# Nanobody designs against a tea plant PRORP domain-containing protein

The target was the pentacotripeptide-repeat region of a PRORP domain-containing protein from *Camellia sinensis*. The site was a mostly helical surface mixing hydrophobic and charged side chains.

Target sequence: MEEIGGCEPGLVEHSTIIDRLCKDKLVTEAFKLFSEMIGKANEAQAVVQLIIQRGVVPDVVTYNAVMDGYCLCGQVDEARKMFDVMVSRGCAPNVFAYNILINGYCKINNIDEPMNLFKEMSRKGLFPDTITYTALIGGLCQTRRPQDALLLLDEMRTYGQIPSLFTYSTLLDGLCNNQYLDEALALFEKLKQLN

Starting nanobody, 112 residues: EVQLVESGGGLVQAGGSLRLSCVASGIDVSEDVLAWYRQPPGNERDWVATIGQIQIVYADSVKGRFTVSRDNAKNTLYLQMNSLEPEDTATYYCWDRDDFIWGQGTLVTVSS

The two are predicted to dock like this:
């Protein structure tokens, strides 16, 4: 359904409006319009190519915004394709790019692909952050592997990442929901001592 | 099939040294994130050290006394333990983070 100009906007009209909104620093509105275009991989790729044609050199922030839009619409595999486009264009993914995919796959109960991406981060010398670990911990719990999630909590601390309250509550929920009540109690008591 | 086999444990006097080995099959030791854990008798398994592509990180309790290394040609992870104390008594396990696989463990006993 059209929301701009009272007509059914095409790909060119959407790209023009997105470019104008970005220049006017209306990023939320630009992202919302782009999200309306998401649903077909060819259209998303064409939007990136149109941005390039207008002399805007796509950077990691641009690709991440596209990928996040795909994930918000539940189209995680399309976000993965955009990730691959970013790499093929010589734009190196950052931690945030990996976090978008990892979180997206975990939300659809796919833990295998997030673990592959996590391994790839380590091999490319990227440091996982609190967002990375919290997403993986949640995904492991959702796939009935909360004891493995405890091991990632350990790794998180070894790399100096400070677990957030959300990290701990995600893990506590996962332990309880998977009948690891003794481990949940032990973690809860440890949290009380840390204040 | 990924398999990790620890060896090198035994009885040692306080102040002594031991080197543990973890021979891997089914993975490439040079590519994976690997760790050493230990389980003191009657206690929970504790993290000891992690070796990744970029850095090696040690638990505070073993810093300066323990050293992790790899021998990629032998596909083996090592833990060199120096200045051992009775508190270091535990079963030591290697762990492959990438596949979540444990070895069987090797017992280290440090007598006073």
């Amino acid at each position: 359904m059209e929301e701009i100009g009272g007509c059914e906007p095409g790909l060119v009209e959407h790209s023009t409006i997105i470019d104008r909104l970005c220049k006017d620093k209306l990023v939320t509105e630009a992202f919302k319009l782009f999200s309306e275009m998401i649903g077909k991989a060819n259209e998303a790729q064409a939007v990136v190519q149109l941005i390039i044609q207008r002399g805007v050199v796509p950077d990691v922030v641009t690709y991440n915004a596209v990928m996040d839009g795909y994930c918000l619409c539940g189209q995680v595999d399309e976000a993965r394709k955009m990730f691959d486009v970013m790499v093929s264009r010589g734009c190196a993914p950052n931690v945030f790019a990996y976090n978008i995919l990892i979180n997206g796959y975990c939300k659809i109960n796919n833990i295998d692909e997030p673990m592959n991406l996590f391994k790839e981060m380590s091999r490319k010398g990227l440091f996982p952050d609190t967002i990375t670990y919290t997403a993986l911990i949640g995904g492991l719990c959702q796939t009935r592997r909360p004891q493995d999630a405890l091991l990632l909590l350990d790794e998180m601390r070894t790399y100096g990442q400070i677990p957030s309250l959300f990290t701990y509550s995600t893990l506590l929920d996962g332990l309880c929901n998977n009948q690891y009540l003794d481990e949940a109690l032990a973690l809860f008591e440890k949290l009380k001592q840390l204040n | 099939e990924v398999q990790l086999v620890e060896s090198g444990g035994g009885l040692v006097q306080a102040g002594g040294s031991l080197r543990l080995s973890c021979v891997a099959s089914g993975i490439d030791v040079s590519e994976d994130v690997l760790a050493w854990y230990r389980q003191p008798p009657g206690n929970e398994r504790d993290w000891v050290a992690t070796i990744g592509q970029i850095q090696i990180v040690y638990a505070d309790s073993v810093k300066g006394r323990f050293t992790v290394s790899r021998d990629n040609a032998k596909n083996t992870l090592y833990l060199q333990m120096n200045s051992l104390e009775p508190e270091d008594t535990a079963t030591y396990y290697c762990w492959d983070r990438d596949d979540f696989i444990w070895g069987q463990g090797t017992l280290v006993t440090v007598s006073s």

All structures and binding outcomes here were computed, not measured. Numbering is sequential along each chain and follows no antibody scheme.

In the starting model, the binder's CDR1 loop met target Arg123, CDR2 reached from target Ser122 to Tyr159, and CDR3 lay against the helices bearing target Met115 and Leu152. Framework aromatics rested on target Leu151 and Thr158. Each design changed binder residues in the reference, the best design so far, and was compared with it.

## 1. Isoleucine in place of Val57, alanine in place of Phe100

With these changes, predicted binding was far poorer. Val57 had touched target Thr158 and Tyr159, while Phe100 had covered target Met115, Asp148, Leu151 and Leu152. The variant could not be placed reliably. Losing the ring seemed a likelier cause than adding a carbon at position 57.

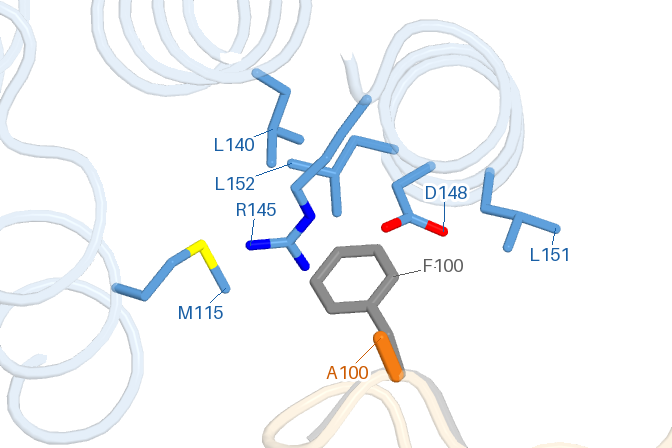
Alanine (new, orange) in place of Phe100 (old, gray), overlaid on the reference pose, with target residues including Met115, Asp148 and Leu152 in blue. Dashes in these pictures mark polar contacts in a single prediction; some don't hold up in repeat predictions, and the text doesn't count them.

## 2. Leucine in place of Gln55, alanine in place of Arg97

In the model, this pair appeared to compromise binding severely, leaving no dependable complex. Gln55 had rested on target Tyr159. Arg97 had lain against target Phe118 and Leu152, hydrogen-bonded to target Ser122 and formed a salt bridge with target Glu155. Alanine lacked both the reach and the charge for that role.

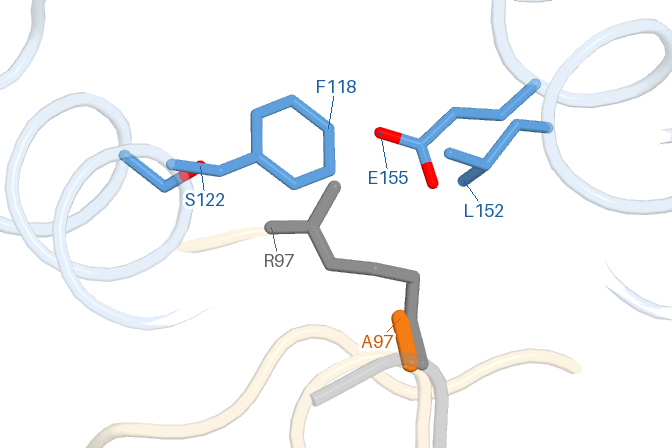
Alanine in place of Arg97, overlaid on the reference pose beside target Phe118, Ser122, Leu152 and Glu155.

## 3. Phenylalanine in place of Leu34, tyrosine in place of Thr50

These changes yielded a binder predicted to be tighter, which became the reference. Thr50 had only grazed target Thr158 and Tyr159, whereas tyrosine pressed against target Glu155 and Thr158. Binder Tyr37 also gained a hydrogen bond to target Asp154. Position 34 made no consistent target contact before or after, so any contribution from it was probably indirect.

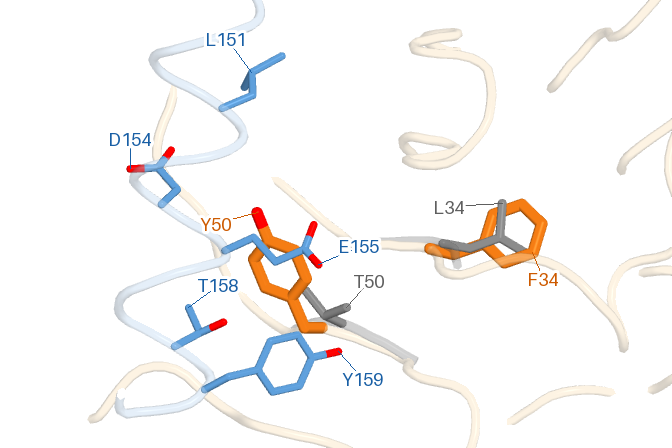
Tyrosine in place of Thr50 and phenylalanine in place of Leu34, with target Asp154, Glu155, Thr158 and Tyr159.

## 4. Tryptophan in place of Glu31, methionine in place of Asp98

For this variant, computed binding deteriorated sharply, and its placement was uncertain. Glu31 had formed a salt bridge with target Arg123, and Asp98 had sat against target Lys119. Removing acidic groups beside these basic residues plausibly cost electrostatic attraction.

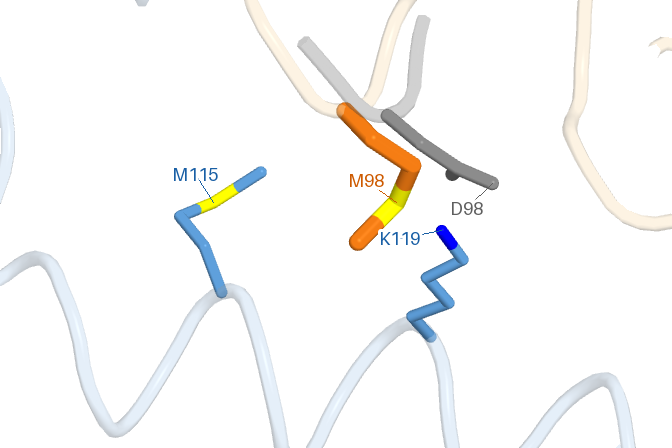
Methionine in place of Asp98, with target Met115 and Lys119.

## 5. Histidine in place of Tyr50, tryptophan in place of Phe100

With both changes made, binding was expected to be poorer. Histidine stayed against target Glu155 but traded target Thr158 for Tyr159. Tryptophan kept all of phenylalanine's partners and added a hydrogen bond to target Asp148. The contacts did not readily explain the decline.

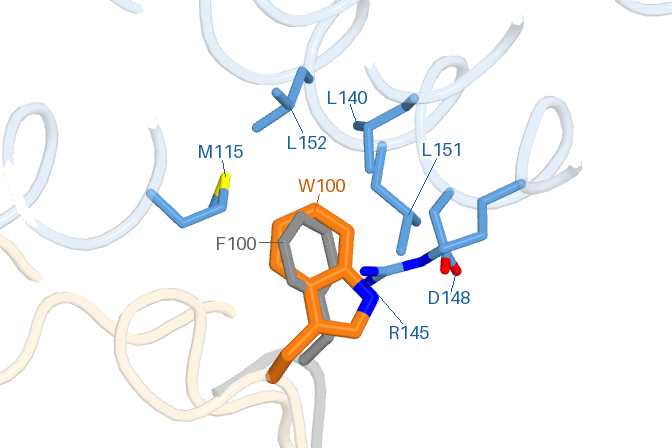
Tryptophan in place of Phe100, with target Met115, Asp148, Leu151 and Leu152.

## 6. Phenylalanine in place of Val33, arginine in place of Ile54

According to the prediction, this pair was roughly neutral, and it was not kept. Val33 had brushed target Ser122 and Tyr159, while phenylalanine settled against target Glu155 and Tyr159. Arginine, like isoleucine, lay on target Phe127. Binder Tyr50 gained contact with target Tyr159, but binder Arg97 lost its hydrogen bond to target Ser122, so gains and losses may have cancelled.

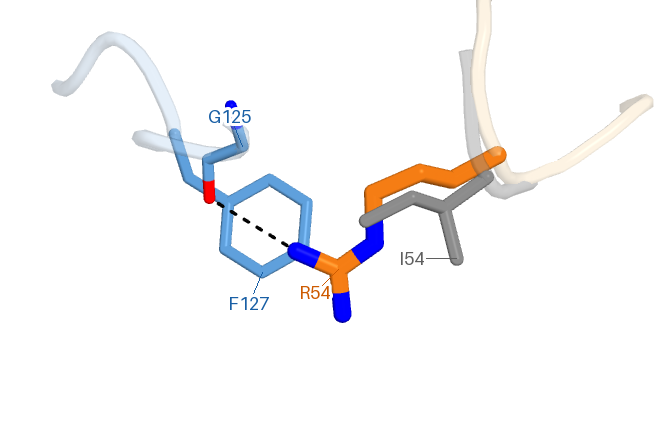
Arginine in place of Ile54, with target Gly125 and Phe127.

## 7. Methionine in place of Gln55, asparagine in place of Phe100

Applied to the reference, these changes gave much looser modelled binding and no trustworthy pose. Gln55 had only skimmed target Tyr159, so the greater loss was probably at position 100, where a small polar amide would poorly cover target Met115, Leu151 and Leu152.

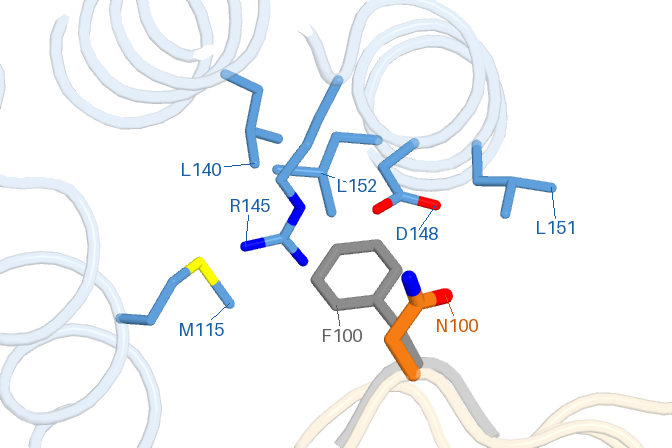
Asparagine in place of Phe100, overlaid on the reference pose beside target Met115, Asp148, Leu151 and Leu152.

## 8. Asparagine in place of Asp32, phenylalanine in place of Gln53

For this design, predicted binding improved, and both changes were carried forward. Position 32 exchanged a salt bridge with target Arg123 for a hydrogen bond to target Lys119. Phenylalanine lay against target Ser122 and Arg123, which glutamine had scarcely reached, perhaps because a flat ring suits arginine's long side chain. Binder Glu31 gained a backbone hydrogen bond to target Arg123, while binder Phe100 lost contact with target Leu151.

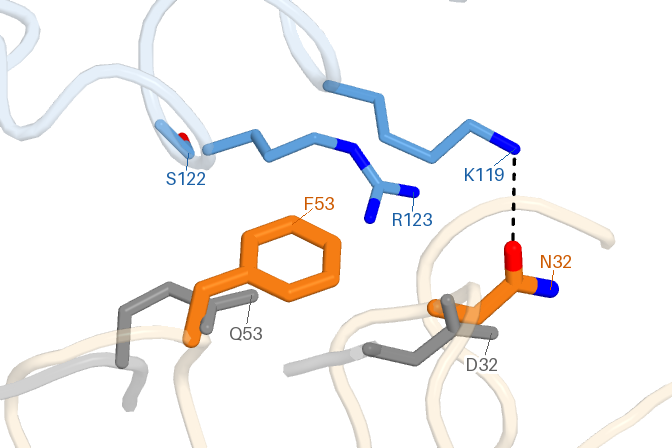
Phenylalanine in place of Gln53 and asparagine in place of Asp32, with target Lys119, Ser122 and Arg123.

## 9. Tryptophan in place of Tyr50, glycine in place of Arg97

With this pair, binding was predicted to be much poorer, and no convincing complex emerged. Tyr50 had contacted target Glu155 and Thr158, and Arg97 had engaged target Phe118 and Glu155. Glycine could form no salt bridge and may have loosened the loop, although crowding by tryptophan was also possible.

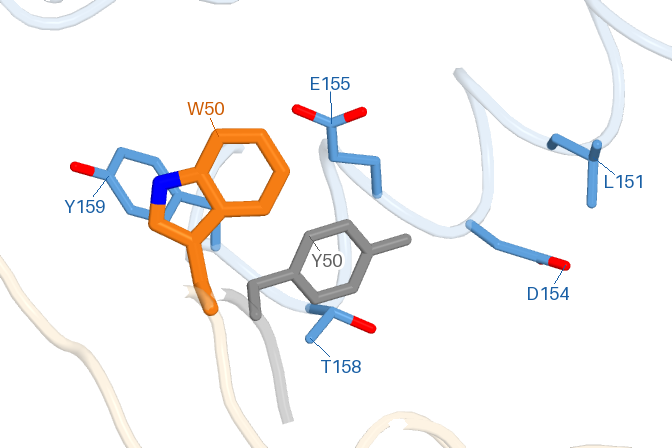
Tryptophan in place of Tyr50, with target Glu155, Thr158 and Tyr159.

## 10. Methionine in place of Phe53, histidine in place of Phe100

In the calculation, these changes appeared to weaken binding greatly, leaving the pose unresolved. Methionine removed the ring beside target Ser122 and Arg123. Histidine offered a smaller, more polar ring where Phe100 had met target Met115, Asp148 and Leu152. Either could have been responsible.

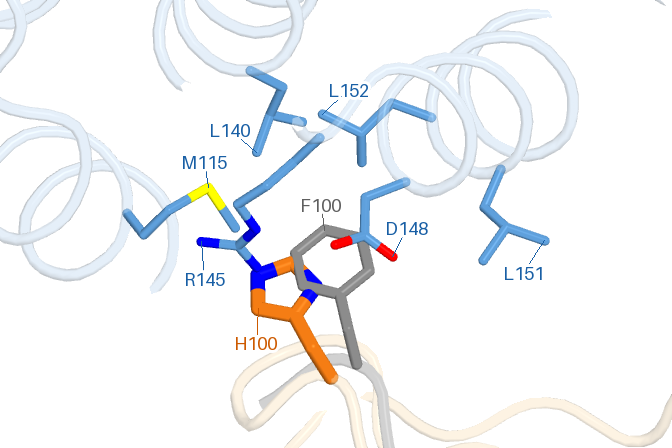
Histidine in place of Phe100, with target Met115, Asp148 and Leu152.

## 11. Arginine in place of Asn32, tyrosine in place of Arg97

This combination yielded a binder predicted to be far looser, with no reliable placement. Asn32 had hydrogen-bonded to target Lys119, which arginine might repel. Tyrosine could in principle rest on target Phe118, but lacked Arg97's charge for pairing with target Glu155.

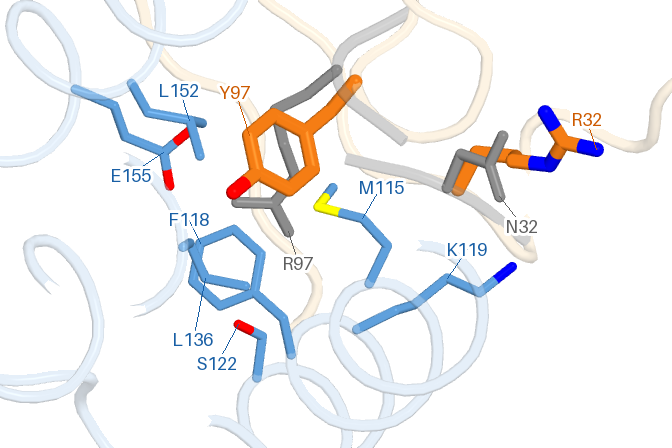
Tyrosine in place of Arg97 and arginine in place of Asn32, overlaid on the reference pose beside target Phe118, Lys119 and Glu155.

## 12. Alanine in place of Asn32, leucine in place of Phe100

For this variant, modelled binding fell steeply. Alanine lost the hydrogen bond to target Lys119, and leucine reached target Met115 and Asp148 but no longer Leu152. Binder Ile54 gained contact with target Phe127, while binder Gln55 and Val57 parted from target Tyr159 and Thr158, respectively. Hydrophobicity alone may have been insufficient at position 100.

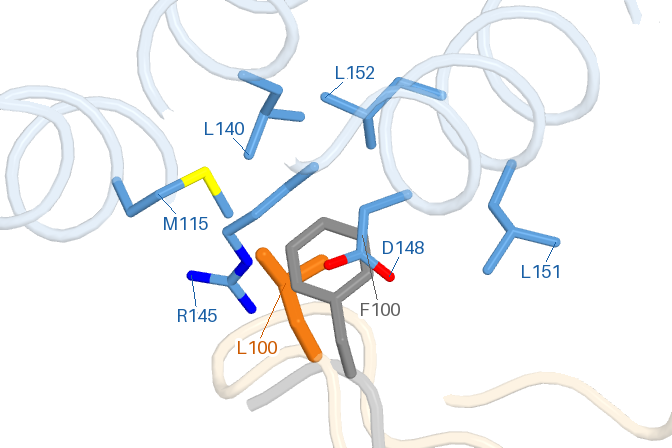
Leucine in place of Phe100, with target Met115, Asp148 and Leu152.

## 13. Tyrosine in place of Phe53, lysine in place of Arg97

With these changes, expected binding was far poorer, and the pose was uncertain. Tyrosine added a hydroxyl to the ring that had faced target Ser122 and Arg123. Lysine kept the positive charge, but perhaps could not engage target Phe118 and Glu155 as arginine did with its flat guanidinium group.

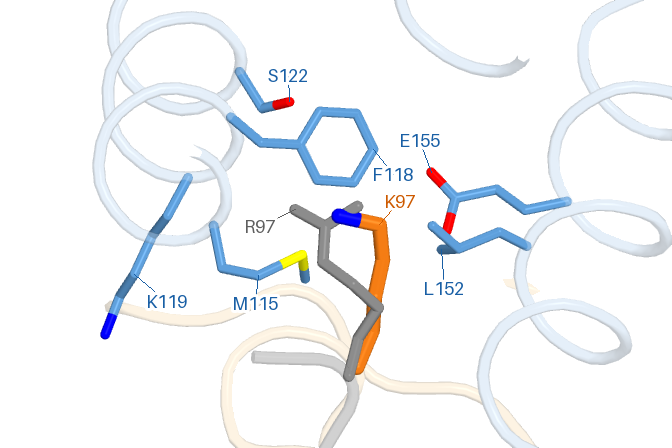
Lysine in place of Arg97, with target Phe118, Ser122 and Glu155.

## 14. Valine in place of Glu31, glutamate in place of Arg97

In the model, this pair appeared to damage binding badly and gave no credible complex. Glu31 had made a backbone hydrogen bond to target Arg123, which valine need not have prevented. Reversing the charge opposite target Glu155 seemed the likelier problem.

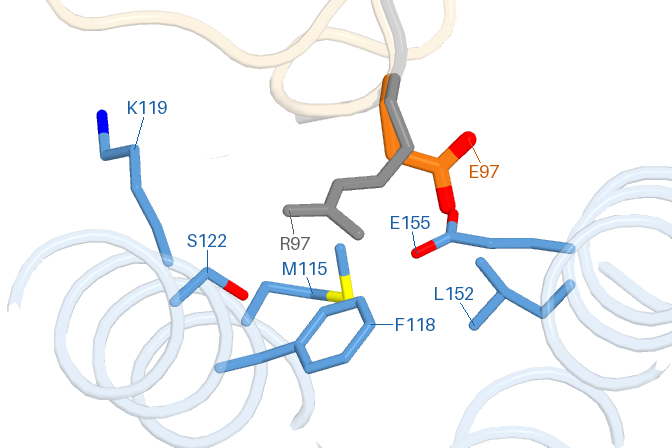
Glutamate in place of Arg97, overlaid on the reference pose beside target Phe118 and Glu155.

## 15. Tyrosine in place of Phe53, leucine in place of Gln55

Together these changes yielded looser predicted binding. Tyrosine retained contact with target Ser122 and Arg123, and binder Glu31 gained packing against that arginine. Leucine only grazed target Phe127 and Tyr159, where glutamine had rested on the latter. The decline was milder than in designs 2 and 13, which each shared one of these changes, suggesting that losing Arg97 had mattered there.

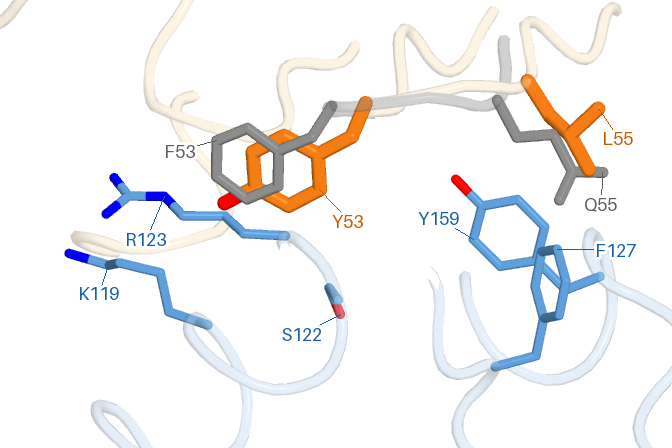
Tyrosine in place of Phe53 and leucine in place of Gln55, with target Ser122, Arg123, Phe127 and Tyr159.

## 16. Asparagine in place of Tyr50, threonine in place of Ile54

For this design, computed binding improved, and it became the reference. Tyr50 had leaned on target Glu155 and Thr158; asparagine hydrogen-bonded to target Thr158 and touched target Tyr159. Threonine kept little of isoleucine's contact with target Gly125, and binder Val57 left target Thr158. A well-placed polar bond may have outweighed the lost packing, though neither change was tested alone.

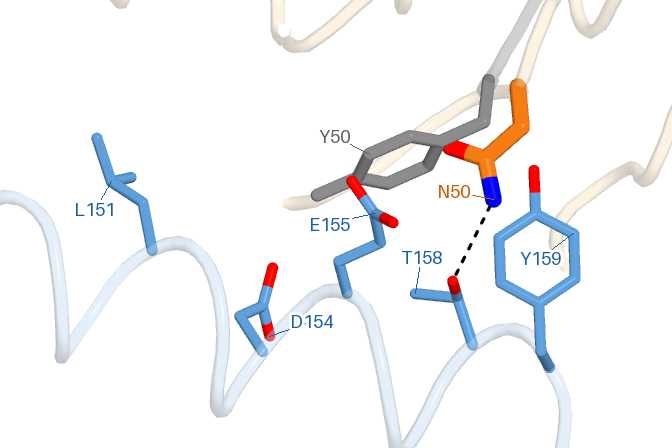
Asparagine in place of Tyr50, with target Glu155, Thr158 and Tyr159.

## The best design and what the target favored

Design 16 was the best overall, with a confidently modelled interface and far better predicted binding than the start. It carried Phe34 from design 3, Asn32 and Phe53 from design 8, and its own Asn50 and Thr54.

Final sequence: EVQLVESGGGLVQAGGSLRLSCVASGIDVSENVFAWYRQPPGNERDWVANIGFTQIVYADSVKGRFTVSRDNAKNTLYLQMNSLEPEDTATYYCWDRDDFIWGQGTLVTVSS

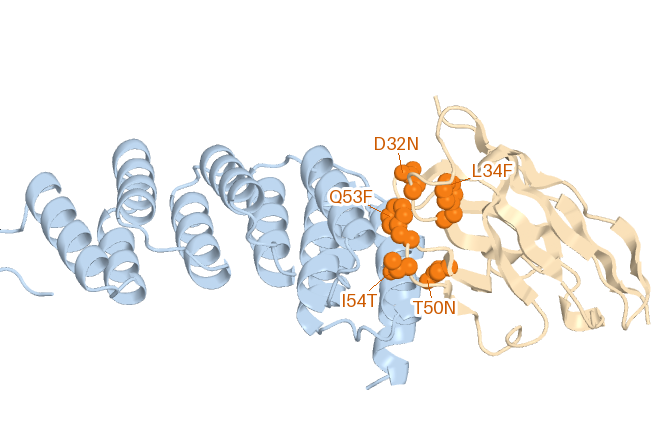
The final complex, with the target pale blue, the binder pale orange and side chains differing from the start as orange spheres.

Because changes came in pairs, preferences at single positions remained inferences. The predictions most consistently favored binder Arg97, against target Phe118 and Glu155, and binder Phe100, against target Met115, Asp148 and Leu152. In support, binder Trp95 and Trp102 covered target Leu151, Trp47 met target Thr158, and Tyr37 hydrogen-bonded to target Asp154.

Near target Lys119 and Arg123, the predictions favored a binder with acidic residues at 31 and 98, a neutral amide at 32 and a phenyl ring at 53. Near target Thr158 and Tyr159, they favored glutamine at 55 and a side chain at 50 that engaged the surface, through tyrosine's packing or asparagine's hydrogen bond. They argued against removing both acidic residues, replacing Arg97 even with lysine, or exchanging Phe100 for a smaller or more polar residue. Even the design with tryptophan at 100 fell short.